# Tuning a nanobody against a DUF6455 protein

A histidine sits on a helix of the DUF6455 domain-containing protein from Rhodobacterales, with a pair of aspartates along the same helix and hydrophobic side chains nearby. Its ring can both form hydrogen bonds and pack against other residues, and the starting nanobody (VHH) meets it with CDR1 and CDR3. All structures and changes in binding described here are a computer model's predictions, not measurements.

Target sequence, possibly a single domain of the protein: MPIDFSVRPLGDPMHHFWLAQSMAKATGVDLVGAMQGGRIAQQDWADMITHCRGCAWAEGCAHWLDAQESGMADVPSDCVNAAVFTGLKT

Starting nanobody: QVQLQESGGGLVQAGGSLRLSCAASGNISSLFKAGWYRQAPGKEREFVAGIFGRITSYADSVKGRFTISRDNAKNTVYLQMNSLKPEDTAVYYCAAGFRGGYGLYWGQGTQVTVSS

Structure prediction before any mutation:
Amino acid sequence: MPIDFSVRPLGDPMHHFWLAQSMAKATGVDLVGAMQGGRIAQQDWADMITHCRGCAWAEGCAHWLDAQESGMADVPSDCVNAAVFTGLKT
Amino acid sequence: QVQLQESGGGLVQAGGSLRLSCAASGNISSLFKAGWYRQAPGKEREFVAGIFGRITSYADSVKGRFTISRDNAKNTVYLQMNSLKPEDTAVYYCAAGFRGGYGLYWGQGTQVTVSS
Repeated sequence: MPIDFSVRPLGDPMHHFWLAQSMAKATGVDLVGAMQGGRIAQQDWADMITHCRGCAWAEGCAHWLDAQESGMADVPSDCVNAAVFTGLKT
Repeated sequence: QVQLQESGGGLVQAGGSLRLSCAASGNISSLFKAGWYRQAPGKEREFVAGIFGRITSYADSVKGRFTISRDNAKNTVYLQMNSLKPEDTAVYYCAAGFRGGYGLYWGQGTQVTVSS
């Protein structure tokens, strides 16, 4: 069995783009509306995706998202963008 | 390298207040977001409060009692904790995400103990 050390490679950009979009959908965050209303800029969204690529919970995130059927979930604490998504829901 | 250092924890009676500070140092780029998390013994770490630009967010359990803020000149994030309850007892962690960075940087934590 390979031994996994503390250093992790960064996540795939396209995969984490979809994880971040899926998290917004699952938790009821209207990203388009937030951008149109000036609550987040395009650079902010790009940084959210970049931060997501460094997430240690990516596999757990994907499984959690697969279990969601509505856009009404609370934002999981394990999400590296929890502060942003939770803030955008208000 | 970025380092986060929490301070301001301690022992306080129920109904009391504490102010936590999280100072960022090192090769600091522009702060994008910050948050406070807490972990009580035997429990999972949970989100407490976050700040992103002018937008703040709070867990339901602390809303109305805790206030997150930041001082850009000092590269410091604060958590004002009022009306503390024994249930708030935990190690409190600061986390921050920087523009162009990956993931979150974490502090080492500061203990908050609320006695009844």

Residues are numbered sequentially along each chain, not by an antibody scheme. Each mutant carries one change and is compared with the current lead, initially the starting nanobody.

## 1. Phe32 to Asn

Changing Phe32 to Asn in CDR1 lowers predicted affinity. The phenyl ring lies against the target's Asp44, Asp47, Met48, His51 and Val84, whereas Asn reaches only Asp47, to which it hydrogen-bonds. A polar amide seems a poor substitute for a nonpolar group here, even though the binder's Phe52 picks up the target's Met48.

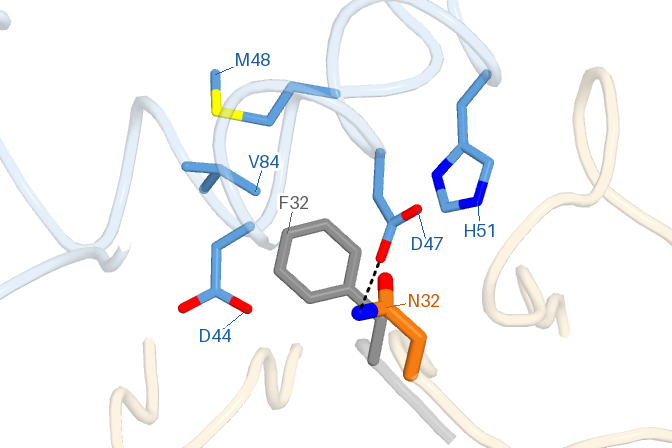
Phe32 to Asn beside target Asp44, Asp47, Met48, His51 and Val84, with the old side chain gray, the new one orange and target residues blue. In every panel, a dashed line is a polar contact in that particular model; the description keeps to bonds found in a majority of the models.

## 2. Gly101 to Ser

With Gly101 changed to Ser in CDR3, predicted affinity is essentially unchanged. Both residues only graze the target's Thr50 and His51, so the added hydroxyl finds no partner.

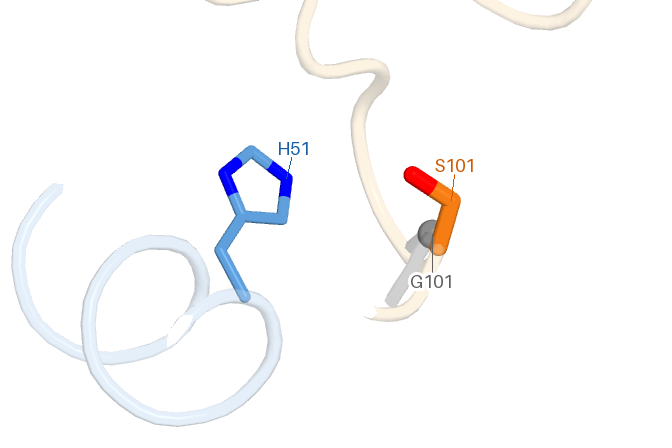
Gly101 to Ser near target His51.

## 3. Leu104 to Ile

Leu104 to Ile, also in CDR3, leaves predicted affinity about level. Ile keeps Leu's contact with the target's Val80 and adds His51, while the binder's Arg99 loses its packing against target Asp47. Either hydrophobic isomer appears to suit the valine.

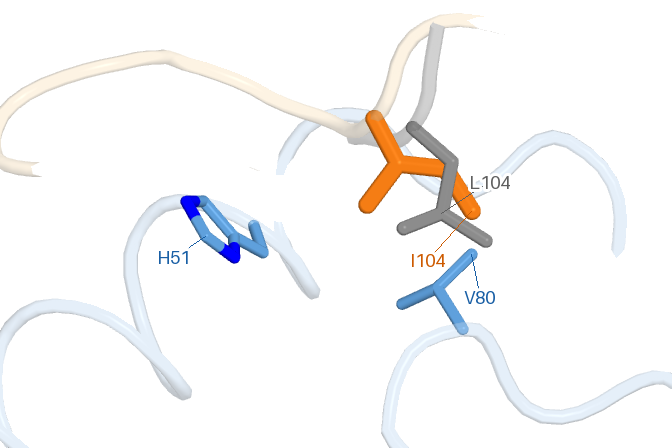
Leu104 to Ile beside target His51 and Val80.

## 4. Gly101 to Asn

Predicted affinity holds steady when Gly101 changes to Asn. The residue now hydrogen-bonds to the target's His51, but through its backbone. As with Ser, the side chain seems to be tolerated without contributing.

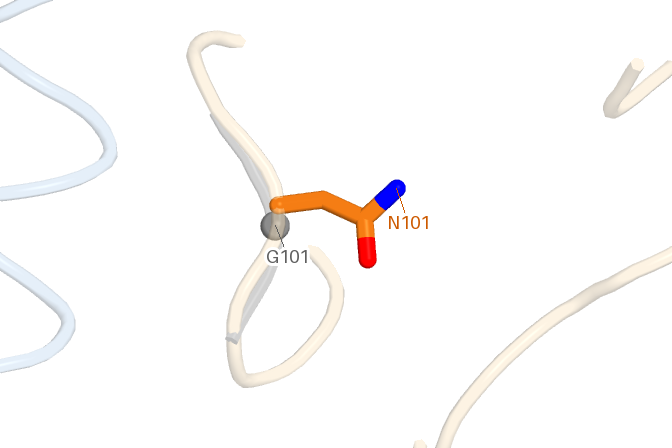
Gly101 to Asn, with no target residue near enough to be drawn.

## 5. Phe52 to Leu

Changing Phe52 to Leu in CDR2 makes predicted affinity far lower. Phe spans the target's Ile40 and Val84, while Leu retains only Val84. Other contacts slip too: the binder's Phe32 leaves Val84, and its framework residue Phe47 leaves target Ala82. Hydrophobicity alone appears insufficient, and the broad, flat ring may help seat the surrounding interface.

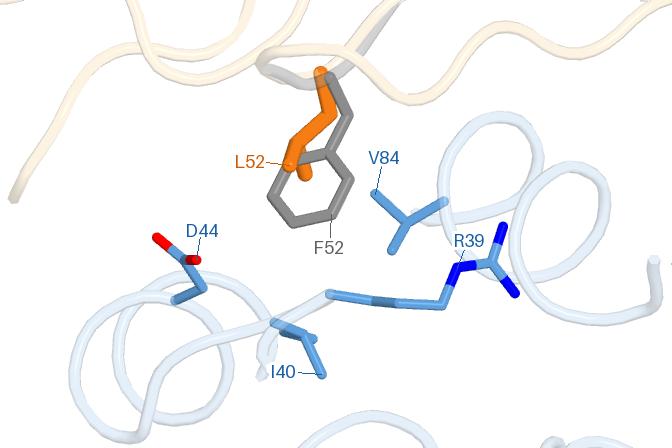
Phe52 to Leu among target Arg39, Ile40, Asp44 and Val84.

## 6. Lys33 to Gln

Lys33 to Gln in CDR1 gives higher predicted affinity, and this mutant becomes the current lead. Lys hydrogen-bonds to the target's His51, Asn81 and Val80 backbone, and rests against His51 and Val84. Gln keeps all but the His51 contacts, and the binder's Gly103 backbone adds a bond to that histidine.

Lys has no salt bridge here to offset the cost of burying its charge. A neutral amide probably serves the same loop partners at a smaller cost in lost hydration.

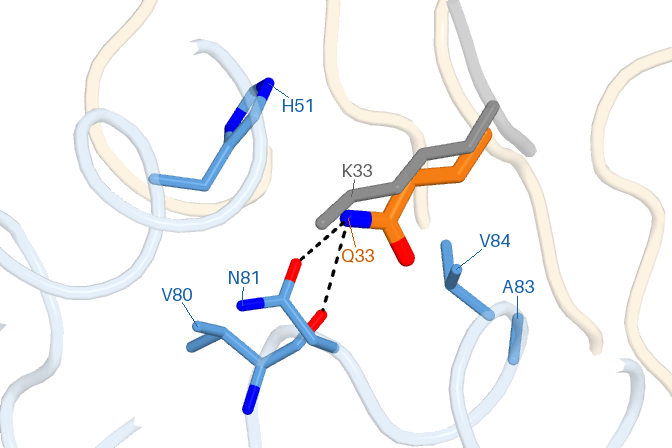
Lys33 to Gln among target His51, Val80, Asn81, Ala83 and Val84.

## 7. Tyr102 to Lys

Predicted affinity falls when Tyr102 in CDR3 changes to Lys. Tyr lies against the target's Leu10, Thr50 and Arg53, but Lys touches only Leu10. A flexible chain covers less of this patch than a ring does, and a positive charge is probably an unwelcome neighbour for the arginine.

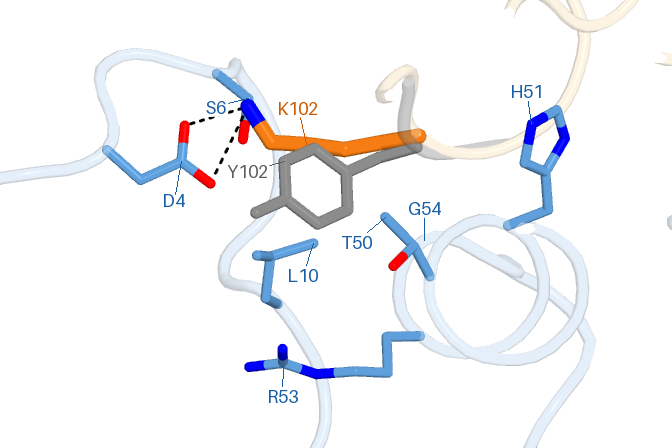
Tyr102 to Lys near target Leu10, Thr50, His51, Arg53 and Gly54.

## 8. Ile51 to Arg

Changing the binder's Ile51 to Arg in CDR2 has no appreciable effect on predicted affinity. Old and new residues merely brush the target's Ala83, which may explain why so different a side chain matters so little.

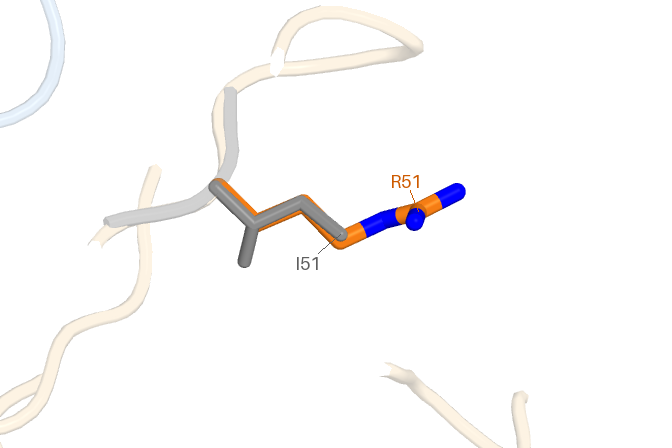
Binder Ile51 to Arg, with no target residue within drawing range.

## 9. Phe32 to Tyr

The Phe32 to Tyr mutant has lower predicted affinity. Tyr retains all the ring's contacts and adds hydrogen bonding to the backbone of the target's Asp44 and Met48, so contacts alone do not explain the loss. The hydroxyl may crowd the helix or cost more to bury than its bonds repay. Like Asn, it brings polarity to a position that seems to prefer none.

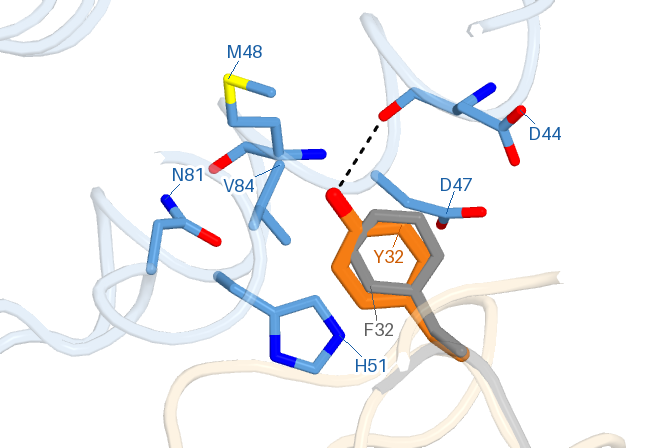
Phe32 to Tyr among target Asp44, Asp47, Met48, His51, Asn81 and Val84.

## 10. Leu104 to Lys

Leu104 to Lys reduces predicted affinity. Lys still touches the target's Val80 and forms hydrogen bonds to the backbone of Ser77 and Cys79, while the binder's Gln33 gains contacts with target Asn81 and Ala83. However, the binder's Phe47 loses its backbone hydrogen bond to Ser77 and its packing against Ser77 and Ala82. The charged tip may gain its bonds at the framework's expense, a trade that Ile does not force.

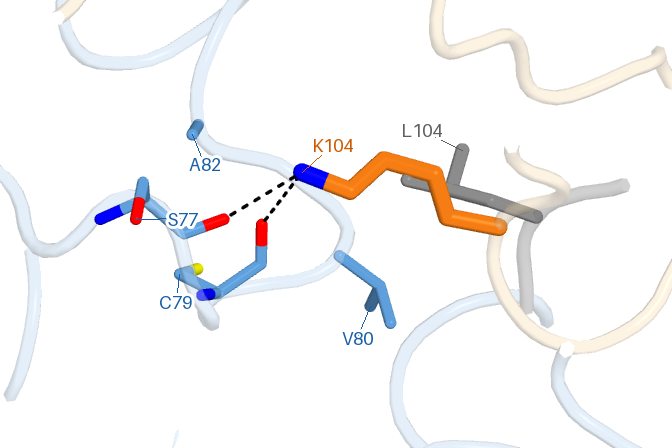
Leu104 to Lys beside target Ser77, Cys79, Val80 and Ala82.

## 11. Phe98 to Leu

With Phe98 changed to Leu in CDR3, predicted affinity stays much the same. Both residues bond to the target's His51 through their backbone, so the ring appears dispensable. An added backbone bond between the binder's Gly101 and His51 brings no evident benefit.

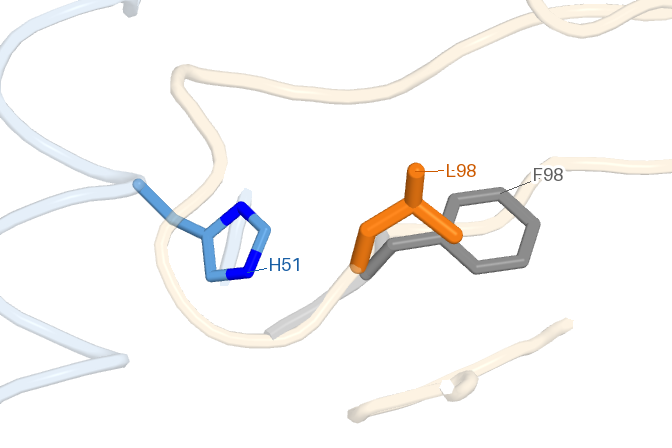
Phe98 to Leu near target His51.

## 12. Gln33 to Gly

Changing Gln33 to Gly results in lower predicted affinity. Gly makes no stable contact with the target, giving up the hydrogen bonds to Asn81 and the Val80 backbone and the packing against Val84. The binder's Phe47 also loses target Ala82. Being uncharged is apparently not enough: the position seems to need a side chain that reaches the loop.

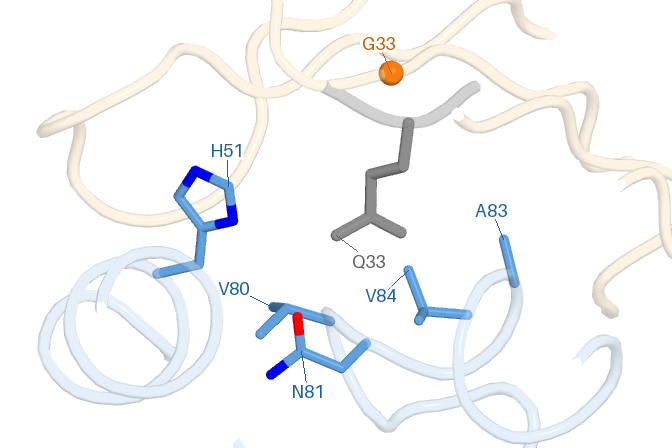
Gln33 to Gly among target His51, Val80, Asn81, Ala83 and Val84.

## 13. Gly103 to Ser

Gly103 to Ser in CDR3 barely moves predicted affinity. The bond between this residue's backbone and that of the target's His51 survives. Ser drops Gly's other bond to His51 but touches target Gly54 and hydrogen-bonds to its backbone, an apparently even exchange.

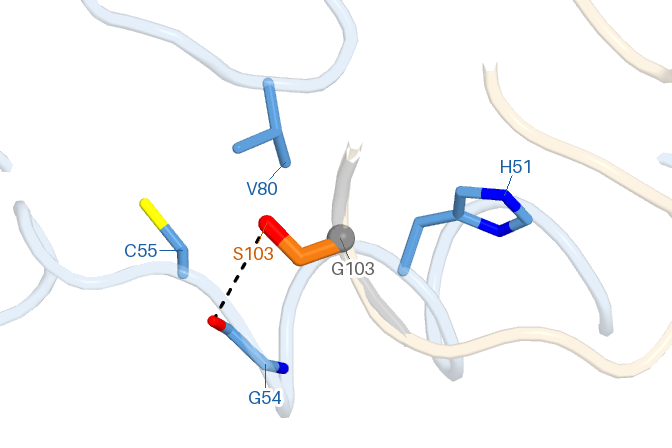
Gly103 to Ser beside target His51, Gly54, Cys55 and Val80.

## 14. Gly97 to Asp

Predicted affinity is much lower after changing Gly97 to Asp in CDR3. Gly hardly meets the target's His51, whereas Asp presses against it and forms a hydrogen bond. Meanwhile, the binder's Phe32 loses target Val84, and its Phe47 loses packing against Ser77 and Ala82. The new side chain probably takes up room the surfaces need in order to close together.

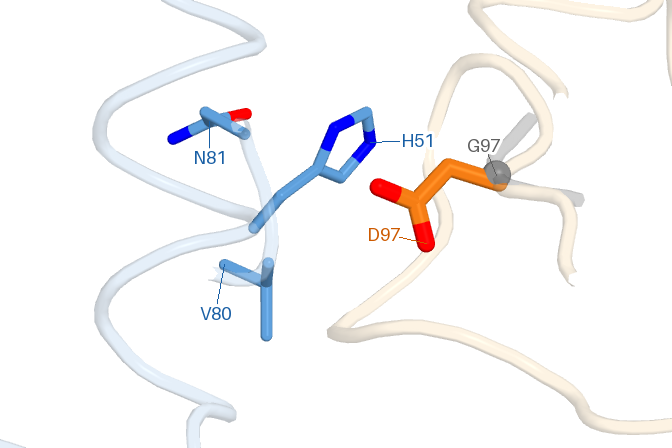
Gly97 to Asp beside target His51, Val80 and Asn81.

## 15. Ile55 to Arg

Changing Ile55 to Arg in CDR2 leaves predicted affinity roughly where it was. Ile rests against the target's Arg39 and Gly87. Arg hydrogen-bonds to the Gly87 backbone but puts a like charge beside Arg39, and the binder's Ser57 loses its bond to the target's Ala83 backbone. Gains and losses may cancel.

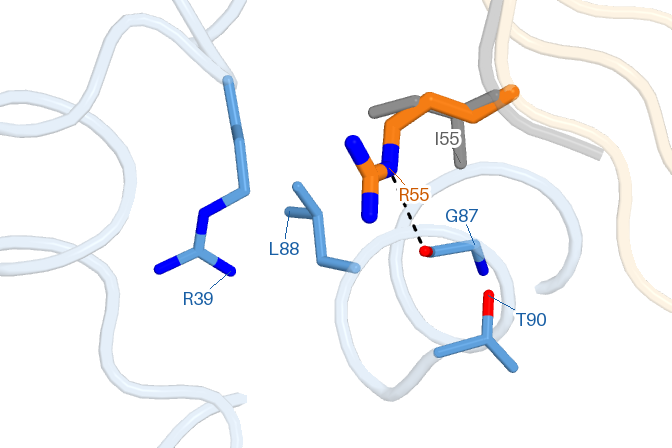
Ile55 to Arg near target Arg39, Gly87, Leu88 and Thr90.

## 16. Gly97 to Val

Gly97 to Val lowers predicted affinity sharply. Val contacts the target's His51 and Val80, and the binder's Gln33 gains contacts with Asn81 and Ala83. Yet the binder's Phe32 again leaves target Val84, and its Phe47 lets go of Ser77. Since a charged and a nonpolar side chain cause similar disruption, bulk, or the loss of glycine's backbone freedom, is the likely cause.

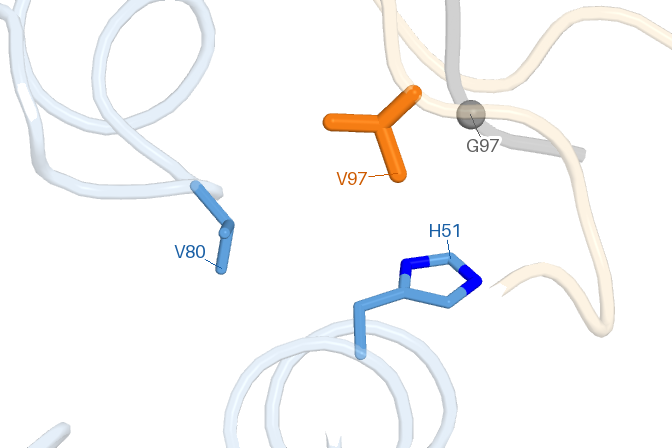
Gly97 to Val beside target His51 and Val80.

## 17. Phe32 to Ile

Changing Phe32 to Ile yields higher predicted affinity, making this mutant the current lead. Ile touches only the target's Asp47 and His51, giving up Asp44, Met48 and Val84. Its neighbours adjust: the binder's Phe52 now meets Met48, and Gln33 trades packing against Val84 for packing and hydrogen bonding with His51. The binder's Arg99 loses its salt bridge to target Asp44.

A compact nonpolar side chain may let these neighbours settle around the histidine, without the polar group that Asn or Tyr brings.

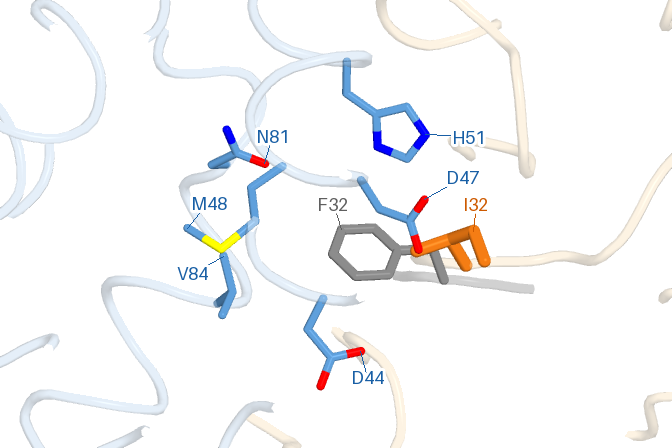
Phe32 to Ile among target Asp44, Asp47, Met48, His51, Asn81 and Val84.

## 18. Phe52 to Arg

The Phe52 to Arg mutant has far lower predicted affinity. In the current lead, Phe lies against the target's Asp44, Met48 and Val84. Arg keeps Val84, forms a salt bridge with Asp44 and bonds to the Arg39 backbone, but loses Met48. The binder's Gln33 also loses its bond to the target's Val80 backbone, and binder Glu44 comes close to the like charge of target Asp78. As with Leu, the phenyl ring's fit seems hard to replace, even with new polar bonds.

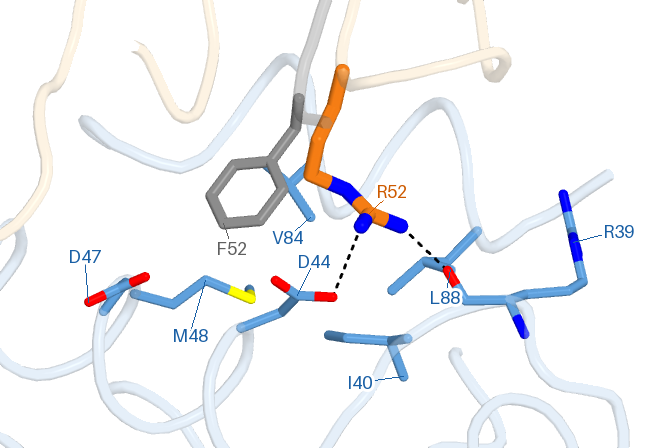
Phe52 to Arg among target Arg39, Ile40, Asp44, Asp47, Met48, Val84 and Leu88.

## What this target wants from a binder

The best design is mutant 17, which carries Lys33 to Gln and Phe32 to Ile. Its predicted affinity is far higher than that of the starting nanobody, and its interface is modelled with confidence.

Final nanobody: QVQLQESGGGLVQAGGSLRLSCAASGNISSLIQAGWYRQAPGKEREFVAGIFGRITSYADSVKGRFTISRDNAKNTVYLQMNSLKPEDTAVYYCAAGFRGGYGLYWGQGTQVTVSS

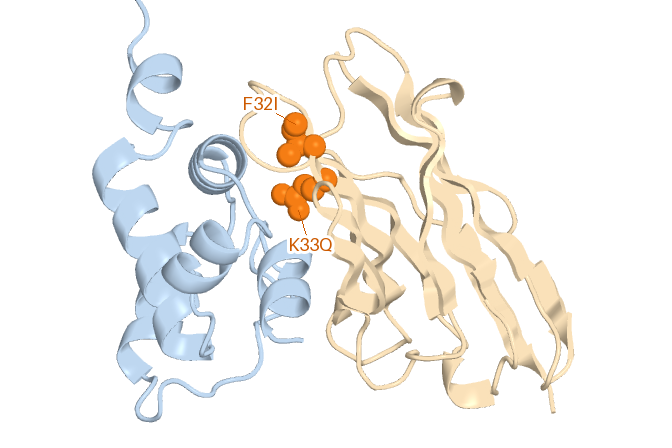
The final complex, with the target pale blue, the binder pale orange and the side chains that differ from the start shown as orange spheres.

Around the target's His51, the predictions favor a compact hydrophobic residue at binder position 32 and a neutral hydrogen-bonding Gln at 33, which also reaches Asn81 and the Val80 backbone. CDR3 holds the histidine through the backbone at 98 and 103, and Gly is preferred at 97.

Away from the histidine, they favor Phe at binder position 52 against the target's Met48 and Val84, Tyr at 102 against Leu10, Thr50 and Arg53, and Leu or Ile at 104 against Val80. The binder's Phe47, Ser57 and Arg99 also contact the target, the last through a salt bridge with Asp47, but no mutant tests them directly. Binder positions 51, 55, 98, 101 and 103 tolerate the changes tried.

The predictions argue against added bulk at 97, polar groups at 32, loss of the ring at 52 or 102, Gly at 33, and Lys at 33 or 104. At this site, a new hydrogen bond or salt bridge is not expected to make up for disturbed packing around it.